Our target was an RNA polymerase sigma-70 region 2 domain-containing protein from Bacteroidota: MSYNSRYHHTAVQLQEEHLIIEAAKADPNNFAPLYDKYYKQIFGYLYQRMEDKDTAFDLTSQVFLKALTNLSKYEFKGVPFASWLYRIAHSELMQLFREQKINVVSMRILAT

Our starting point was this 76-residue minibinder: MSQIEKIFRKLLKILRREISRGKGTTEILREIMSVLKNNGPSDEEIQLFLILIIFQYRRYLEFIEEEEEEKKKKKK

In silico complex, binder last:
Amino acid sequence: MSYNSRYHHTAVQLQEEHLIIEAAKADPNNFAPLYDKYYKQIFGYLYQRMEDKDTAFDLTSQVFLKALTNLSKYEFKGVPFASWLYRIAHSELMQLFREQKINVVSMRILAT
Amino acid sequence: MSQIEKIFRKLLKILRREISRGKGTTEILREIMSVLKNNGPSDEEIQLFLILIIFQYRRYLEFIEEEEEEKKKKKK
């Protein structure tokens, strides 16, 4: 019977992250654990899809700014916070390409 | 892009430039506050900017240092 073990690992991990998110809603200084946990994943996702490191750095920072400014609207739905961050990152990447009038680079596709 | 996001993009360019010039965090934060005074974000927005700027300062330093070490290793 592994049902109970599976729920405790998944539920505990998501619940702990949810508590961190709620703390960050109350005080942005508590956002640091979320930033540290996800920064490299988001930066890697963006950097692999562009040629310029400074642009990737800036866009990663924009993703986290948008996450922080909209954190009060974030609803915990039992999925990792990363899922929301990747949606923001994709949106920011598409906006950047529209501003540069450059087609999306299709040779680099990453599953997340 | 929202006005707050445009302001933050400007701040990130300042951060990268001043790190490359060897400025420390205190000098960089002073310059950032000067820009924010001229653009009028709320106190709450300023707090978010400062938190993220400090996070990004460390990450950008790490990135530059790794890049410089790789260039040195490729020389004889």

Let's begin with the site, which was mostly helical. The target offered a hydrophobic patch around Phe31, Phe64, Leu65 and Leu68, bordered by loop residues Pro28 and Asn29. It also presented the rings of Tyr35, Tyr39, Phe43 and Phe57, and the acidic Asp36, Asp54 and Asp58. The binder met this surface with helices 1 and 3.

None of these binders was made or assayed, so every structure and binding effect is a prediction. Each mutant was compared with the template, meaning the best design up to that point.

## Mutant 1: Phe8His

Phe8His, in helix 1, left predicted affinity about the same. The phenylalanine had rested against the target's Ser61 and Leu65. Histidine kept those contacts and added hydrogen bonds to Ser61 and Gln62, but the binder's Gln56 traded its bond to Ser61 for one to the target backbone, and some packing was lost elsewhere. Gains and losses may have cancelled, and the template stayed.

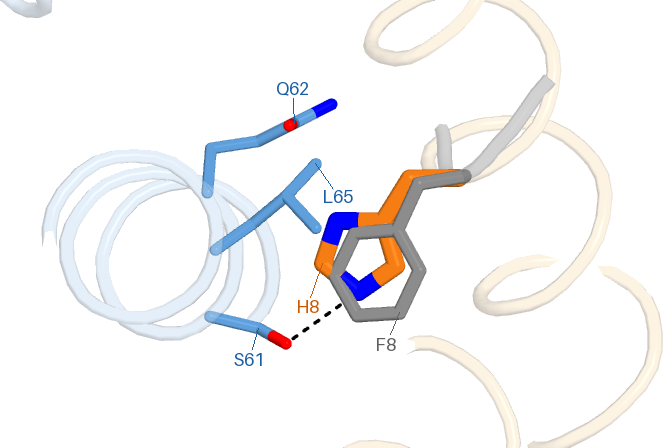
Phe8His, with the old side chain in gray, the new one in orange, and target residues Ser61, Gln62 and Leu65 in blue. The close-ups each come from a single predicted structure, whose polar contacts are dashed; the discussion ignores those that don't recur across predictions.

## Mutant 2: Arg59His

With Arg59His, in helix 3, computed binding went down. Arginine had lain against the target's Tyr35 and Tyr39 and formed a salt bridge with Asp36, despite the like charge of Lys40 nearby. The shorter, mostly neutral histidine kept the tyrosine contacts but lost the bridge, a plausible cost when little replaced it. Arginine was retained.

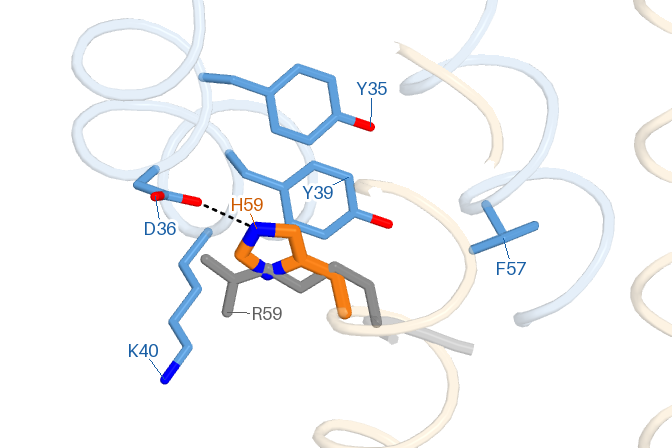
Arg59His beside target residues Tyr35, Asp36, Tyr39 and Lys40.

## Mutant 3: Ile51Arg

Ile51Arg made the design far less likely to bind, by the model. This helix 3 isoleucine had sat against the target's loop at Pro28 and Asn29. A long, charged side chain may fit poorly there, but the mutant could not be placed reliably on the target, so we had no new contacts to inspect. The change was dropped.

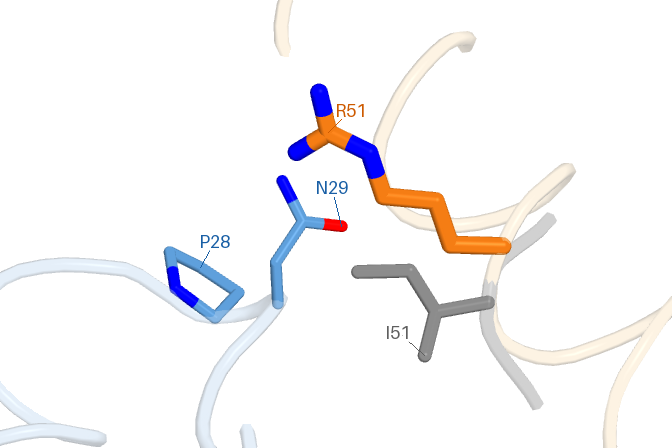
Ile51Arg with the target's Pro28 and Asn29.

## Mutant 4: Phe55Leu

Phe55Leu, also in helix 3, was predicted to stabilize the complex. Leucine touched the target's Ala32 and Tyr35, just as phenylalanine had. Elsewhere, binder Leu52 reached target Phe31, while binder Glu67 lost its salt bridge to target Lys53. Perhaps the smaller side chain let the helix settle closer to the hydrophobic patch. This mutant became the template.

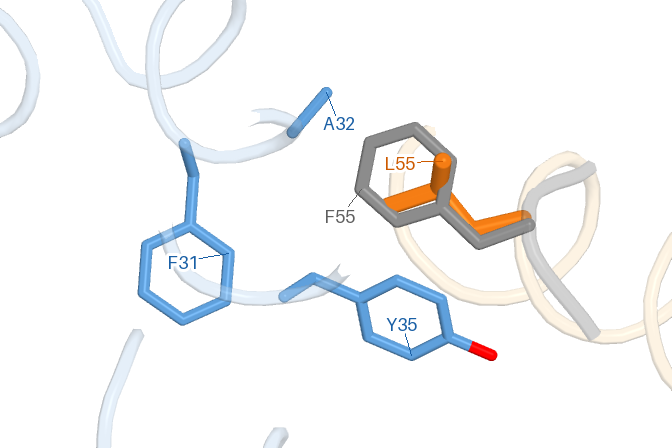
Phe55Leu near target residues Phe31, Ala32 and Tyr35.

## Mutant 5: Arg16Tyr

Computed binding held steady with Arg16Tyr, in helix 1. Tyrosine stayed against the target's Phe57 but gave up arginine's salt bridges to Asp54 and Asp58. Notice, though, that the binder's Arg9 now paired with Asp58, which may have compensated. The template kept Arg16.

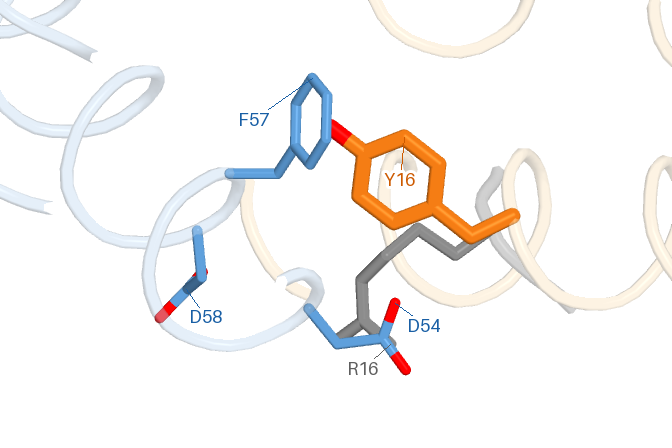
Arg16Tyr facing the target's Asp54, Phe57 and Asp58.

## Mutant 6: Arg59His

Arg59His came up again, now alongside Leu55, and predicted affinity decreased. As before, histidine touched the target's Tyr35 and Tyr39 but lost the bridge to Asp36 without finding a new partner. The template was left as it was.

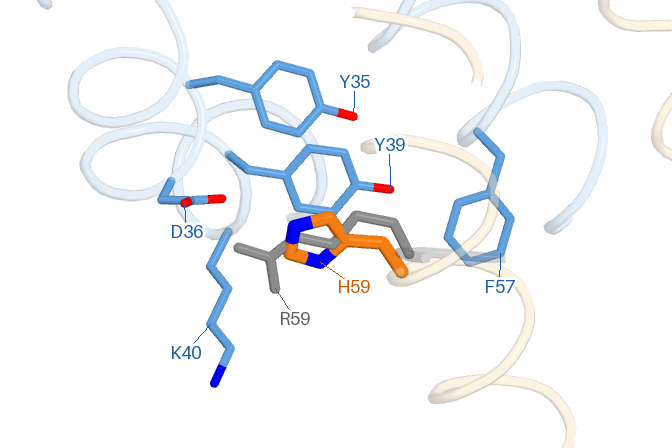
Arg59His among the target's Tyr35, Asp36, Tyr39 and Lys40.

## Mutant 7: Tyr60Asn

Tyr60Asn, in helix 3, was predicted to diminish binding. Tyrosine had hydrogen-bonded to the target's Asp54 and leaned on Phe57. Asparagine, probably too short to span the gap, made no lasting contact, and the binder's Gln56 lost some packing too. Tyrosine stayed.

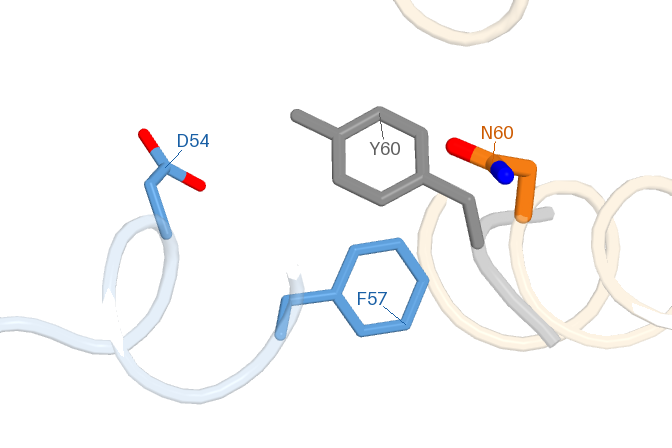
Tyr60Asn with target residues Asp54 and Phe57.

## Mutant 8: Phe49Val

By the model, Phe49Val was about as likely to bind as the template. This helix 3 ring had pressed against the target's Leu65, which valine only grazed. Other binder residues also covered Leu65, so the ring may have been dispensable. The change was not carried forward.

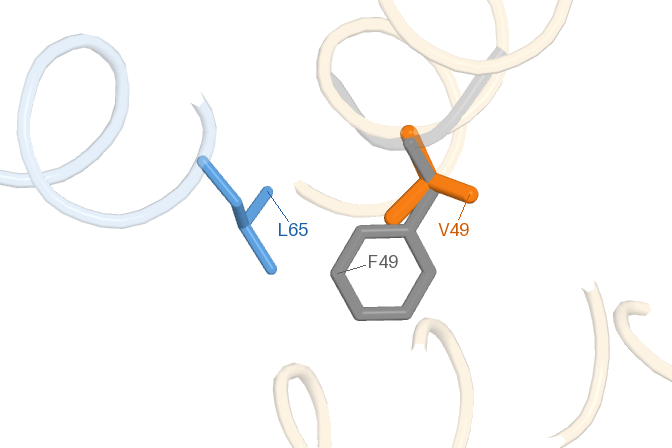
Phe49Val next to the target's Leu65.

## Mutant 9: Leu52Ile

Predicted affinity increased with Leu52Ile, in helix 3. Isoleucine kept leucine's contacts with the target's Phe31, Phe64, Leu65 and Leu68, and added Ser61. Binder Ile51 also reached target Leu68, and binder Phe8 and Arg9 engaged target Gln62 as binder Glu5 lost its hydrogen bond there. These side chains are isomers, so the gain probably came from shape. Ile52 joined the template.

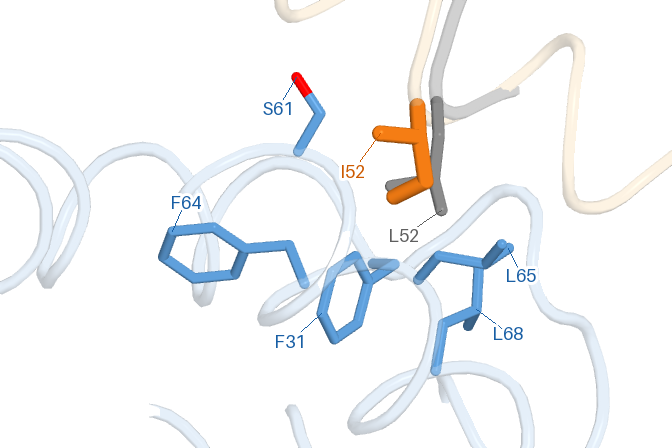
Leu52Ile amid target residues Phe31, Ser61, Phe64, Leu65 and Leu68.

## Mutant 10: Phe63Ile

Further along helix 3, Phe63Ile was predicted to boost binding. Phenylalanine had touched the target's Phe43, Tyr47 and Lys53, whereas isoleucine touched only Phe43. The binder's Tyr60 gained packing against target Asp54, so less bulk may have helped a neighbour settle, although the contacts did not fully explain the result. This became the new template.

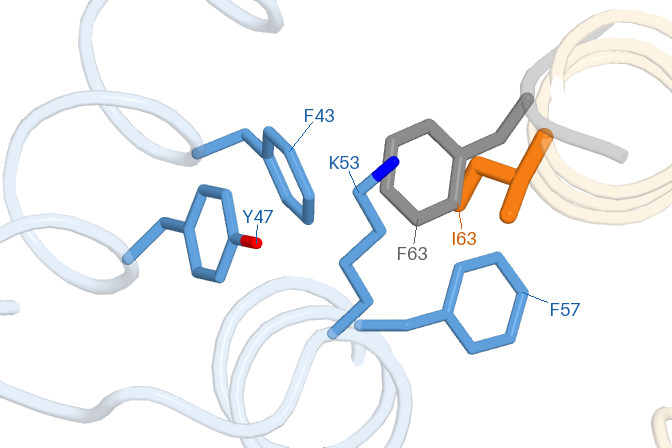
Phe63Ile near the target's Phe43, Tyr47 and Lys53.

## Mutant 11: Leu48Phe

Leu48Phe, early in helix 3, made no appreciable difference to computed binding. Like leucine, the ring met the target's Pro28, Leu68 and Thr69. There was apparently room for the extra bulk but little use for it, and leucine remained.

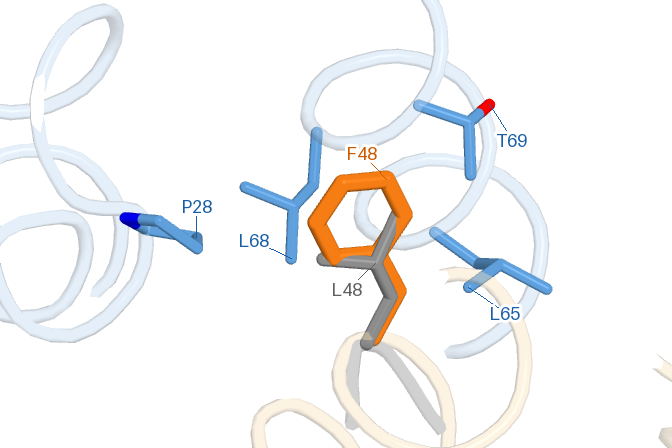
Leu48Phe beside target residues Pro28, Leu68 and Thr69.

## Mutant 12: Arg16His

Arg16His was predicted to destabilize the complex severely. Histidine still touched the target's Phe57 and hydrogen-bonded to Asp58, but the salt bridges were gone. Binder Leu15 also left Phe57, and binder Tyr60 lost its hydrogen bond to target Asp54. Remember that tyrosine had shed the same bridges harmlessly on an earlier template. The difference may be that Arg9 did not step in here, and that neighbouring contacts frayed. The change was discarded.

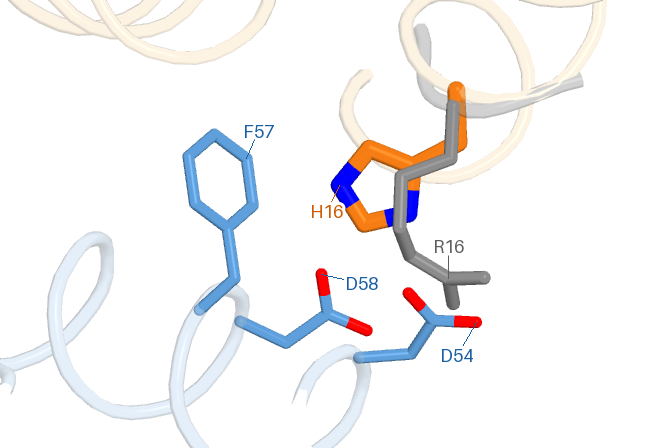
Arg16His with the target's Asp54, Phe57 and Asp58.

## Mutant 13: Arg59His

On the template that now included Ile52 and Ile63, Arg59His left predicted affinity essentially unchanged. The bridge to the target's Asp36 was lost again, but this time histidine lay against Tyr39, Phe43 and Phe57, and binder Glu62 hydrogen-bonded to target Tyr39. Those new contacts may have repaid the loss, a reminder that a change depends on its surroundings. The template kept arginine.

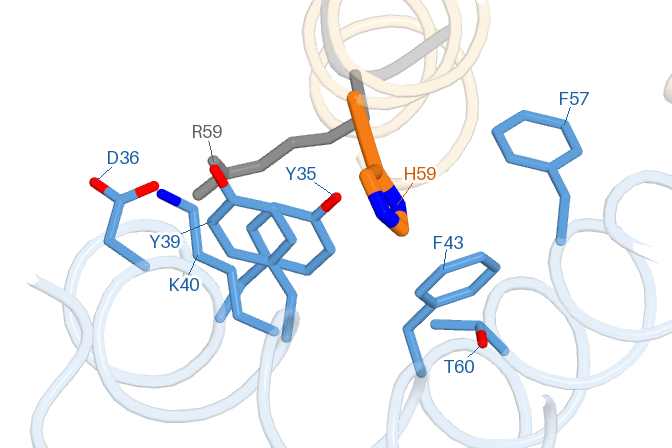
Arg59His among target residues Asp36, Tyr39, Phe43 and Phe57.

## Mutant 14: Arg59Asp

Computed binding went down sharply with Arg59Asp. Aspartate kept contact with the target's Tyr35 and Tyr39 and even hydrogen-bonded to Tyr35. But it replaced the salt-bridge partner of target Asp36 with another negative charge, probably turning attraction into repulsion. It was not kept.

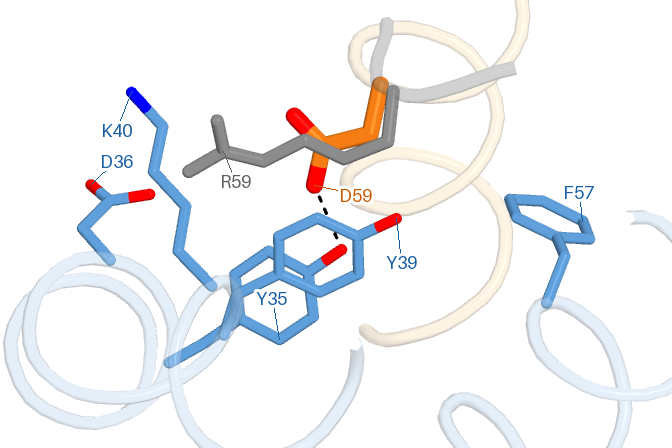
Arg59Asp facing the target's Tyr35, Asp36, Tyr39 and Lys40.

## Mutant 15: Arg9Gln

Arg9Gln, in helix 1, was predicted neither to boost nor to diminish binding appreciably. Glutamine preserved the hydrogen bond to the target's Gln62, while losing the packing there and the salt bridge to Glu99. That bridge seemed to contribute little. The template did not change.

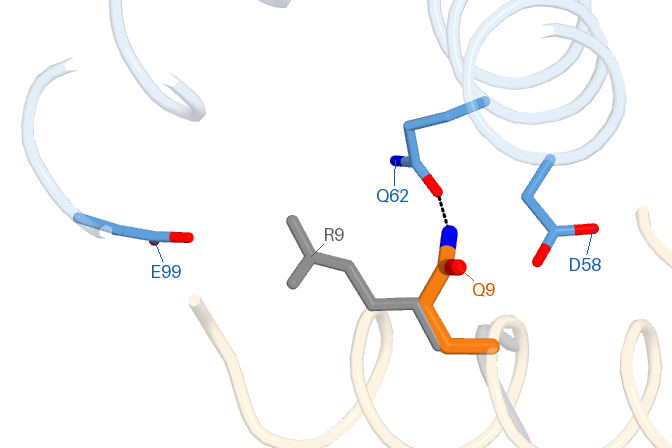
Arg9Gln with target residues Asp58, Gln62 and Glu99.

## Mutant 16: Gln47Lys

With Gln47Lys, in helix 3, computed binding stayed about level. Glutamine had only brushed the target's Pro28 and Asn29. Lysine settled against Pro28, apparently too peripheral a contact to matter, and glutamine remained.

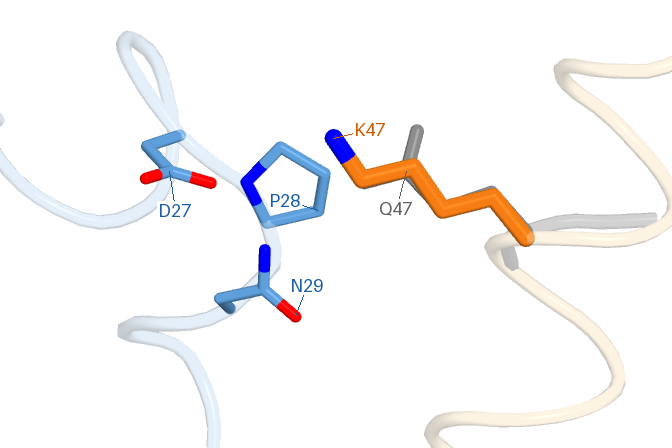
Gln47Lys near the target's Asp27, Pro28 and Asn29.

## What this target wants

The best design carried Leu52Ile/Phe55Leu/Phe63Ile and was far more likely to bind than the starting one, by the model, with a confidently predicted interface. Here is its sequence: MSQIEKIFRKLLKILRREISRGKGTTEILREIMSVLKNNGPSDEEIQLFLIIIILQYRRYLEIIEEEEEEKKKKKK

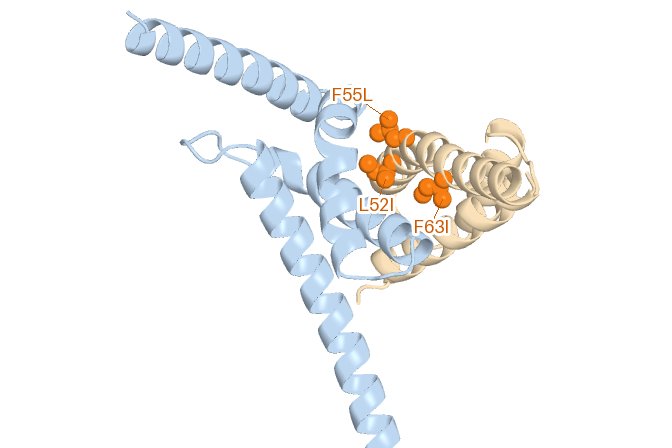
The whole final complex, with the target in pale blue, the binder in pale orange, and the Leu52Ile/Phe55Leu/Phe63Ile side chains as orange spheres.

So what should we take home? The predictions favored a hydrophobic face on binder helix 3 built from medium-sized aliphatic side chains: Ile52 in the patch around target Phe64 and Leu65, Leu55 against target Ala32 and Tyr35, Ile63 on target Phe43, and Ile51 at the target's loop. Extra bulk at binder position 48 brought nothing, and position 49 tolerated less.

Around that face, they favored long side chains that reached the target's aspartates while lying against its rings: binder Arg16 for Asp54 and Asp58, Tyr60 for Asp54, and Arg59 for Asp36. Either arginine was replaced without predicted cost only when other contacts appeared. The changes to avoid, by the model, were arginine at binder position 51, histidine at 16, a short side chain such as asparagine at 60, and a negative charge at 59.